The target is a DNA binding protein from Wphvirus.

Target sequence: MIRAEAAKEITIESRLDEKNINLCDVDSHLEYLIKNAAENGKNELKITQDQMKNCEGLFNCCHDRILRNVLRERYESMGYQVRFNRDNRYKLSDLILNWG

Starting minibinder: MTLIERNVRYFKERPKRILRFFKILFPGASKKTVRRVRKMQKKVEKKVKKIIKKVENPKASDKQKWAYLRELHNVTNNFRRRAKKIFSQ

Predicted complex (target, then binder):
């Protein structure tokens, strides 16, 4: 019998492979944006849906329910507060990473 | 732990995890199939270790470290695709 933890790991790996997502590209992109926001004195980074398109992996993660949770857990473990906002049509409008 | 360090840890373990996943997905695979992919895993692990040493070089810039991490992604993805093909035969 497969353990739930192993099944979850397989699901995540399969979705990343199917969508050709490189999480290190996502991390690199977000680190650059976080550093830029911090250099400008901000305590948060707000990424609109249009800005997500600047990194295909980020856009694809944010539009997959399972991979959104992977991103949330990943960045919360780093100390960020992570929020996915929706518009009045309940579509994803932005991602917020807050550190202050 | 930094994001670079988290990614290094992930790619260091990924070849073993790939073999484990395909053994779970294809429980009827022959001993010959498993041995073949295990030999591939060991070769990939050696390549992964060499690239990780480049990531861990204190003289490497952050931009260079992200490039090496992309190389780790490509190397381990290539292994995953080859392993899947072999287990699926």
């Amino acid at each position: 019998m497969i353990r739930a933890e192993a099944a979850k790991e397989i699901t995540i790996e399969s979705r990343l492979d199917e969508k050709n997502i490189n999480l290190c590209d996502v991390d690199s992109h977000l680190e650059y944006l976080i550093k830029n926001a911090a250099e400008n004195g901000k305590n948060e980074l707000k990424i609109t849906q249009d800005q997500m398109k600047n990194c295909e992996g980020l856009f694809n993660c944010c539009h997959d329910r399972i991979l959104r949770n992977v991103l949330r857990e990943r960045y919360e473990s780093m100390g960020y507060q992570v929020r996915f906002n929706r518009d009045n049509r309940y579509k994803l409008s932005d991602l917020i990473l807050n550190w202050g | 732990m930094t994001l670079i360090e988290r990614n290094v840890r992930y790619f260091k373990e990924r070849p073993k995890r790939i073999l484990r996943f395909f053994k779970i997905l294809f429980p009827g695979a022959s001993k010959k199939t498993v041995r073949r992919v295990r030999k591939m895993q060991k070769k990939v692990e050696k390549k992964v270790k060499k690239i990780i040493k480049k990531v861990e070089n204190p003289k490497a810039s952050d931009k260079q470290k992200w490039a090496y991490l992309r190389e780790l992604h490509n190397v381990t993805n290539n292994f995953r695709r080859r392993a899947k093909k072999i287990f699926s035969q």

Every structure and binding effect here is a computed prediction, and none has been measured.

## Positions 3 and 7

We begin by changing the binder's leucine 3 to tyrosine and asparagine 7 to isoleucine, both in helix 1. Leu3 rests against the target's Asp27, Tyr75 and Met78, while Asn7 touches its Cys24 and hydrogen bonds to its Asp27 and Arg74.

Adding these substitutions should make binding much weaker. No reliable complex emerges, so we can only suspect crowding by the ring or the loss of asparagine's hydrogen bonds. The starting sequence remains our working design.

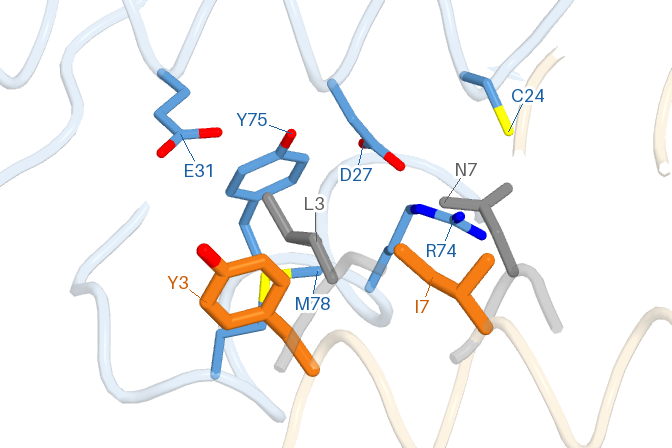
Leucine 3 to tyrosine and asparagine 7 to isoleucine, with old side chains gray, new ones orange, and target residues including Asp27, Arg74 and Met78 blue. The close-ups each come from a single predicted structure, whose polar contacts are dashed; the description keeps to bonds found in a majority of the models.

## Positions 6 and 66

Next come arginine 6 to asparagine and, in helix 3, tryptophan 66 to phenylalanine. Arg6 lies against target Arg74 and hydrogen bonds to target Ser77. Trp66 covers the target's Cys24, Asp27 and Ser28.

Relative to the working design, the pair makes the predicted interaction weaker. Asn6 only grazes target Ser77 and Met78, and Phe66 meets target Asp27, Ser28 and Glu31 but misses Cys24. Either smaller side chain may bury too little surface.

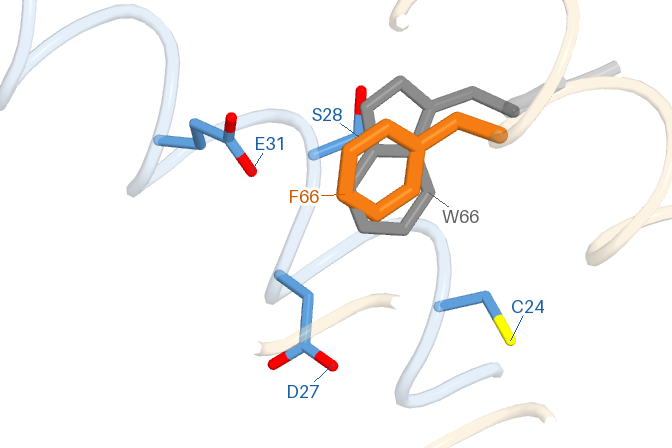
Tryptophan 66 to phenylalanine, beside target Cys24, Asp27, Ser28 and Glu31.

## Position 62

In helix 3, the binder's Asp62 forms a salt bridge with target Lys35 but sits near the like charge of target Glu31. Consider aspartate 62 to tyrosine, which is predicted to worsen binding.

The tyrosine hydrogen bonds to Glu31, which binder Leu3 now also touches. The lost salt bridge was apparently worth more than these contacts and the relief from repulsion.

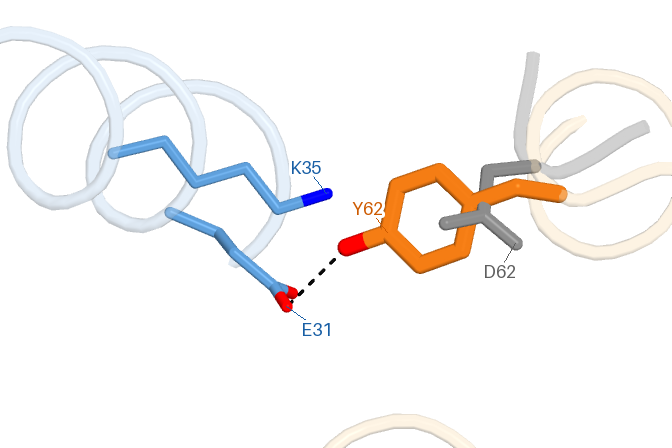
Aspartate 62 to tyrosine, beside target Glu31 and Lys35.

## Positions 24, 70 and 80

This variant changes isoleucine 24 to valine, arginine 70 to phenylalanine and arginine 80 to histidine. Ile24, in helix 1, touches target Ile2. The arginines, in helix 3, form salt bridges with target Asp25 and Asp17 respectively.

When it comes to this trio, modelled binding gets far worse, with no trustworthy complex to inspect. Removing positive charges that face acidic residues is a plausible cause.

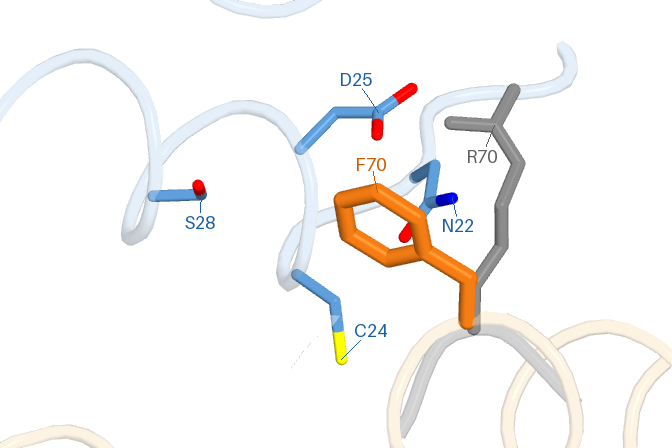
Arginine 70 to phenylalanine, with target Asn22, Cys24, Asp25 and Ser28.

## Position 6

We return to the binder residue that contacts target Arg74 and Ser77, and change arginine 6 to methionine. Compared with the working design, this produces tighter predicted binding, and we carry it forward.

Met6 gives up the hydrogen bond but nestles against target Arg74 and Met78. A flexible, nonpolar chain probably suits this patch, and it avoids putting a positive charge beside Arg74.

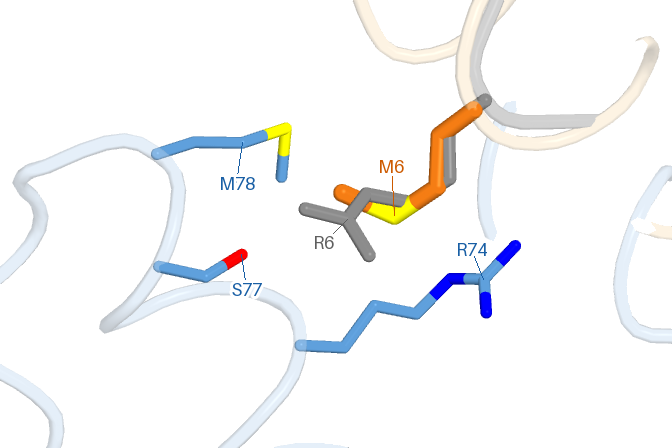
Arginine 6 to methionine, beside target Arg74, Ser77 and Met78.

## Positions 21 and 80

Now take phenylalanine 21 to asparagine and arginine 80 to tyrosine. Phe21, in helix 1, leans on target Glu9, Ile10 and Glu13, and Arg80 pairs with target Asp17.

This variant is expected to bind better, and it becomes the working design. Asn21 hydrogen bonds to Glu9 and still touches Ile10, while Tyr80 lies across Glu13 and Asp17. Binder Arg81 takes over the Asp17 salt bridge and hydrogen bonds to target Asn20, and binder Arg17 reaches Glu9. That handover may add packing without sacrificing a charge pair, though we cannot credit either substitution alone.

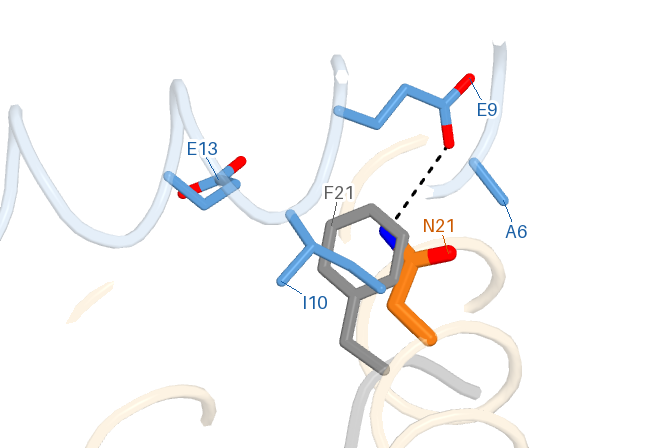
Phenylalanine 21 to asparagine, beside target Ala6, Glu9, Ile10 and Glu13.

## Positions 7, 70 and 81

Here we change asparagine 7 to arginine, arginine 70 to glutamate and arginine 81 to glutamine. Asn7 hydrogen bonds to target Asp27, Arg70 pairs with target Asp25, and Arg81 holds target Asp17 and Asn20.

Adding these to the binder should make binding far weaker. Arg7 gains a salt bridge to Asp27 but approaches the target's positive Arg74. Glu70 hydrogen bonds to target Asn22 but faces the negative Asp25, and Gln81 keeps only a hydrogen bond to Asp17. Mismatched charges likely outweigh the gains.

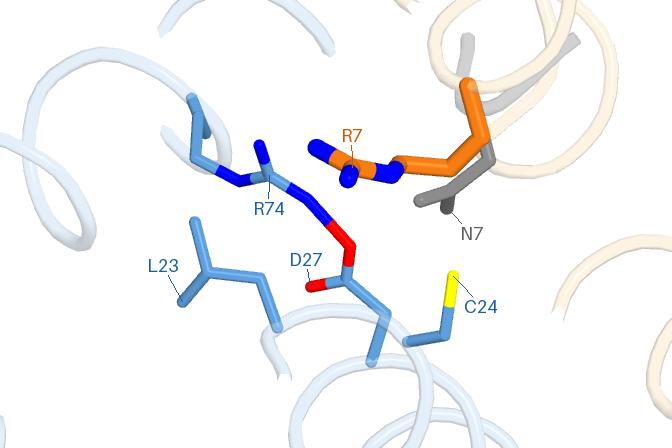
Asparagine 7 to arginine, beside target Leu23, Cys24, Asp27 and Arg74.

## Positions 7, 19 and 24

Along helix 1, we change asparagine 7 to aspartate, leucine 19 to methionine and isoleucine 24 to valine. Asn7 hydrogen bonds to target Asp27, Leu19 has no lasting target contact, and Ile24 touches target Ile2.

Relative to the working design, these make the computed interaction stronger, so all three stay. Asp7 forms a salt bridge with target Arg74 and sits against target Cys24 and Asp27. Met19 stays off the interface, and Val24 still touches Ile2. The new bridge may outweigh both repulsion from Asp27 and binder Tyr10's lost hydrogen bond to target Glu13, but its effect is not isolated.

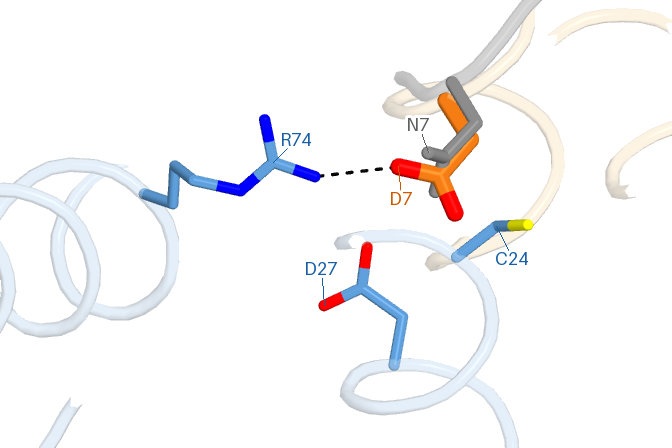
Asparagine 7 to aspartate, beside target Cys24, Asp27 and Arg74.

## Positions 6, 7 and 73

The binder's Met6 touches target Arg74 and Met78, its Asp7 pairs with that arginine, and its His73, in helix 3, meets target Asn22. Consider methionine 6 to leucine, aspartate 7 to asparagine and histidine 73 to tyrosine, which together worsen predicted binding.

Leu6 loses Met78, and Asn7 trades the salt bridge for hydrogen bonds to target Asp27 and Arg74. Tyr73 adds packing and a backbone hydrogen bond at target Ile21, seemingly too little to compensate.

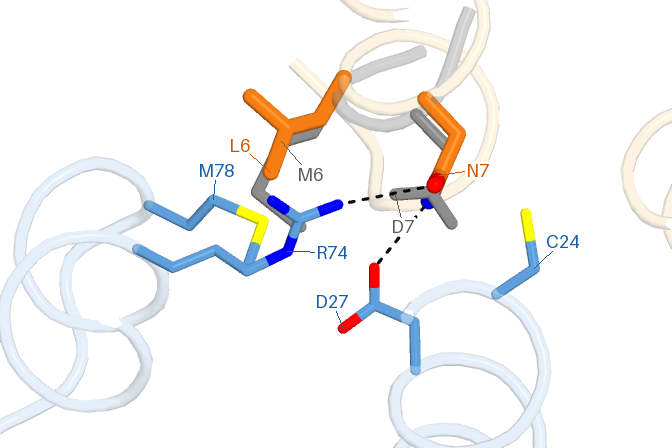
Aspartate 7 to asparagine and methionine 6 to leucine, beside target Cys24, Asp27, Arg74 and Met78.

## Position 35

The binder's Arg35, in helix 2, makes no consistent contact with the target. When it comes to arginine 35 to lysine, predicted binding stays about where it was, and we keep arginine. Lysine finds no steady partner either and preserves the charge, which probably explains the indifference.

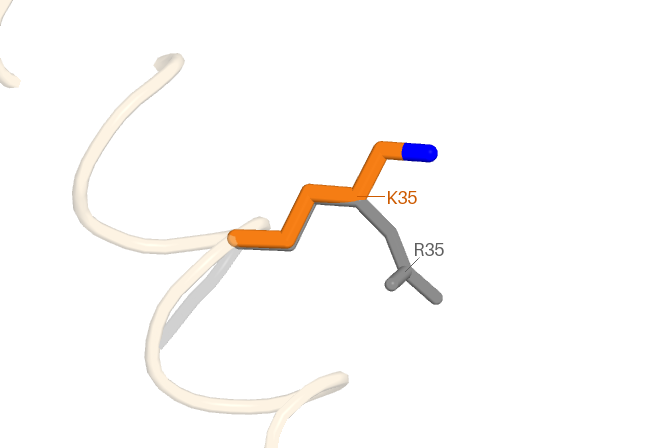
Arginine 35 to lysine, with no target residue close enough to draw.

## Positions 3, 17 and 62

Next are leucine 3 to alanine, arginine 17 to glutamine and aspartate 62 to tyrosine. Leu3 touches target Glu31, Tyr75 and Met78. Arg17, in helix 1, forms a salt bridge with target Glu13, as Asp62 does with target Lys35.

Compared with the working design, these produce looser modelled binding. Ala3 touches target Asp27 and Met78 but misses Tyr75. Gln17 hydrogen bonds to Glu13, and Tyr62 to Glu31 and Lys35. Reduced packing and neutral replacements for charged partners could both contribute.

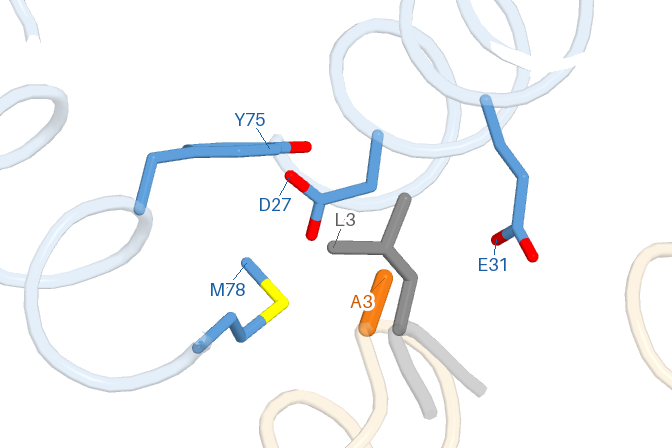
Leucine 3 to alanine, with target Asp27, Glu31, Tyr75 and Met78.

## Positions 3 and 6

Now we change leucine 3 to isoleucine and methionine 6 to leucine, where the binder covers target Glu31, Arg74, Tyr75 and Met78.

This variant is predicted to bind about equally well, and the working design stands. Between them, the new side chains still cover those residues, and Ile3 adds target Asp27. The patch seems to tolerate nonpolar chains of similar size.

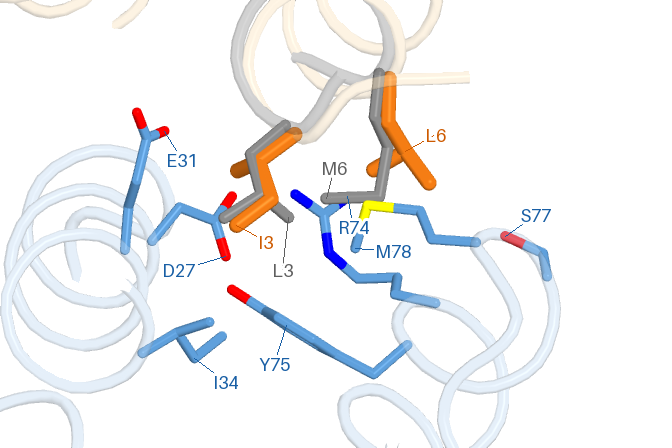
Leucine 3 to isoleucine and methionine 6 to leucine, near target Asp27, Glu31, Arg74, Tyr75 and Met78.

## Positions 3 and 25

Take leucine 3 to lysine and leucine 25 to tyrosine, at opposite ends of helix 1. Leu3 sits on target Glu31, Tyr75 and Met78, and Leu25 on target Ile10.

Adding this pair should make binding much weaker. Lys3 forms a salt bridge with target Asp27, but loses Tyr75 and brings its charge near target Arg74. Tyr25 still touches Ile10. The lysine is the likelier culprit, although the tyrosine may contribute.

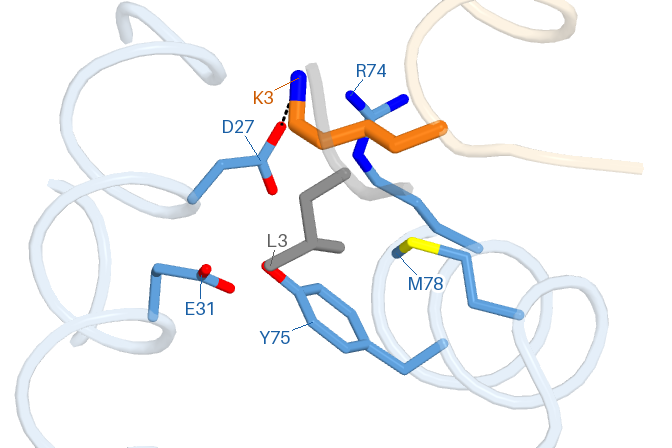
Leucine 3 to lysine, with target Asp27, Glu31, Arg74, Tyr75 and Met78.

## Positions 6, 20 and 24

Still in helix 1, we change methionine 6 to proline, arginine 20 to tyrosine and valine 24 to threonine. Met6 touches target Arg74 and Met78, Arg20 forms a salt bridge with target Glu9, and Val24 meets target Ile2.

Relative to the working design, these make the predicted interaction far weaker. Thr24 keeps Ile2, but neither Pro6 nor Tyr20 holds a stable contact. Those losses probably matter, and proline may also distort the helix.

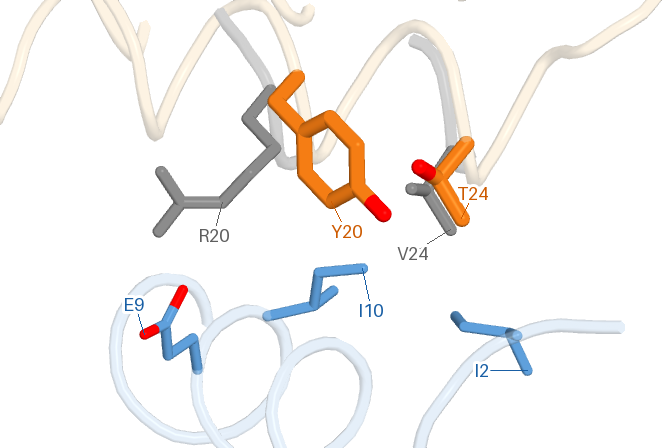
Valine 24 to threonine and arginine 20 to tyrosine, with target Ile2, Glu9 and Ile10.

## Positions 28 and 33

The binder's Gly28, in a loop, and Thr33, in helix 2, have no steady partners on the target. Consider glycine 28 to asparagine and threonine 33 to valine, which leave computed binding roughly unchanged and are not kept. Neither new residue engages the target, presumably why little happens.

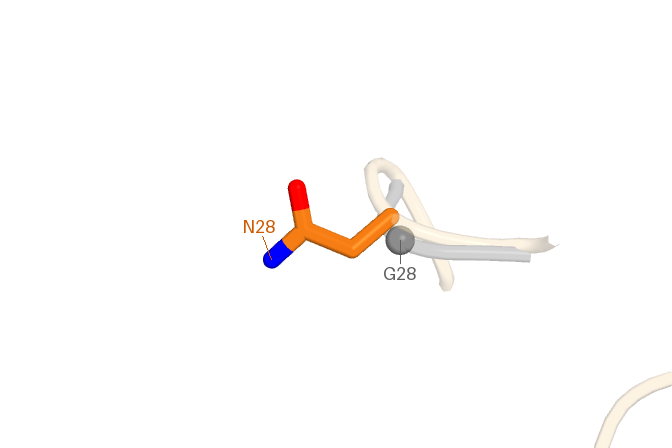
Glycine 28 to asparagine, with no target residue near enough to show.

## Positions 25, 62 and 73

Here we change leucine 25 to alanine, aspartate 62 to methionine and histidine 73 to phenylalanine. Leu25 touches target Ile10, Asp62 pairs with target Lys35, and His73 meets target Asn22.

With these substitutions, predicted binding gets worse. Ala25 only brushes Ile10, and Met62 loses the salt bridge and scarcely reaches target Glu31. Phe73 rests on target Ile21 and Asn22, which apparently cannot offset those losses.

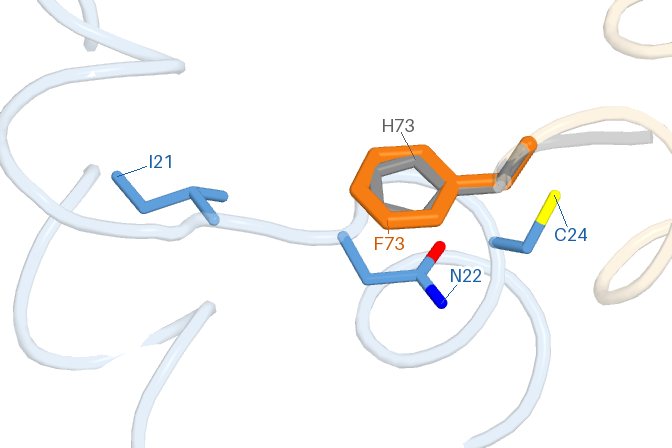
Histidine 73 to phenylalanine, beside target Ile21, Asn22 and Cys24.

## What this target wants

The best design overall carries arginine 6 to methionine, asparagine 7 to aspartate, leucine 19 to methionine, phenylalanine 21 to asparagine, isoleucine 24 to valine and arginine 80 to tyrosine. It is predicted to bind far better than the start, with a confidently modelled interface.

Final sequence: MTLIEMDVRYFKERPKRIMRNFKVLFPGASKKTVRRVRKMQKKVEKKVKKIIKKVENPKASDKQKWAYLRELHNVTNNFYRRAKKIFSQ

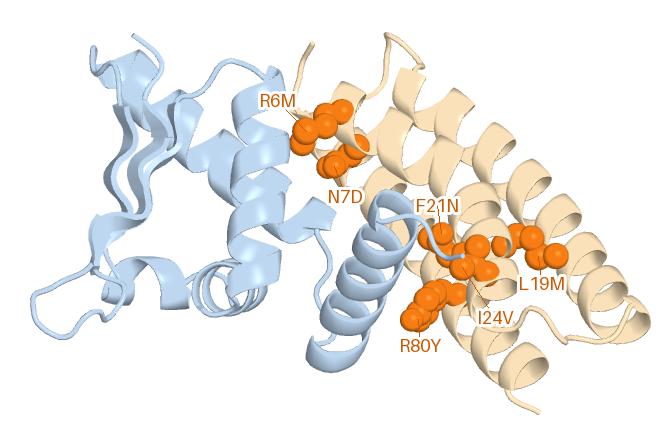
The whole final complex, with the target pale blue, the binder pale orange, and side chains that differ from the start as orange spheres.

The predictions favor medium-sized nonpolar side chains at binder positions 3 and 6, against target Arg74, Tyr75 and Met78. The favored design also keeps Phe11, Trp66 and Leu69 around target Cys24, and Val24 and Leu25 against target Ile2 and Ile10.

Around that packing, they favor complementary charges. Binder arginines 14, 17, 20, 70 and 81 meet the target's acidic Glu9, Glu13, Asp17 and Asp25, while binder aspartates 7 and 62 meet its Arg74 and Lys35. A small hydrogen bond donor at binder position 21 and tyrosine at 80 fare well together, with Arg81 taking over the neighboring salt bridge. The evidence is cleanest for binder Met6 and Asp62, the interface positions changed on their own.

The predictions disfavor variants that put a positive charge beside target Arg74, give up salt bridges without replacement, place proline at binder position 6, or swap binder Leu3 for something tiny or aromatic. The changes tried only at positions away from the interface make little predicted difference.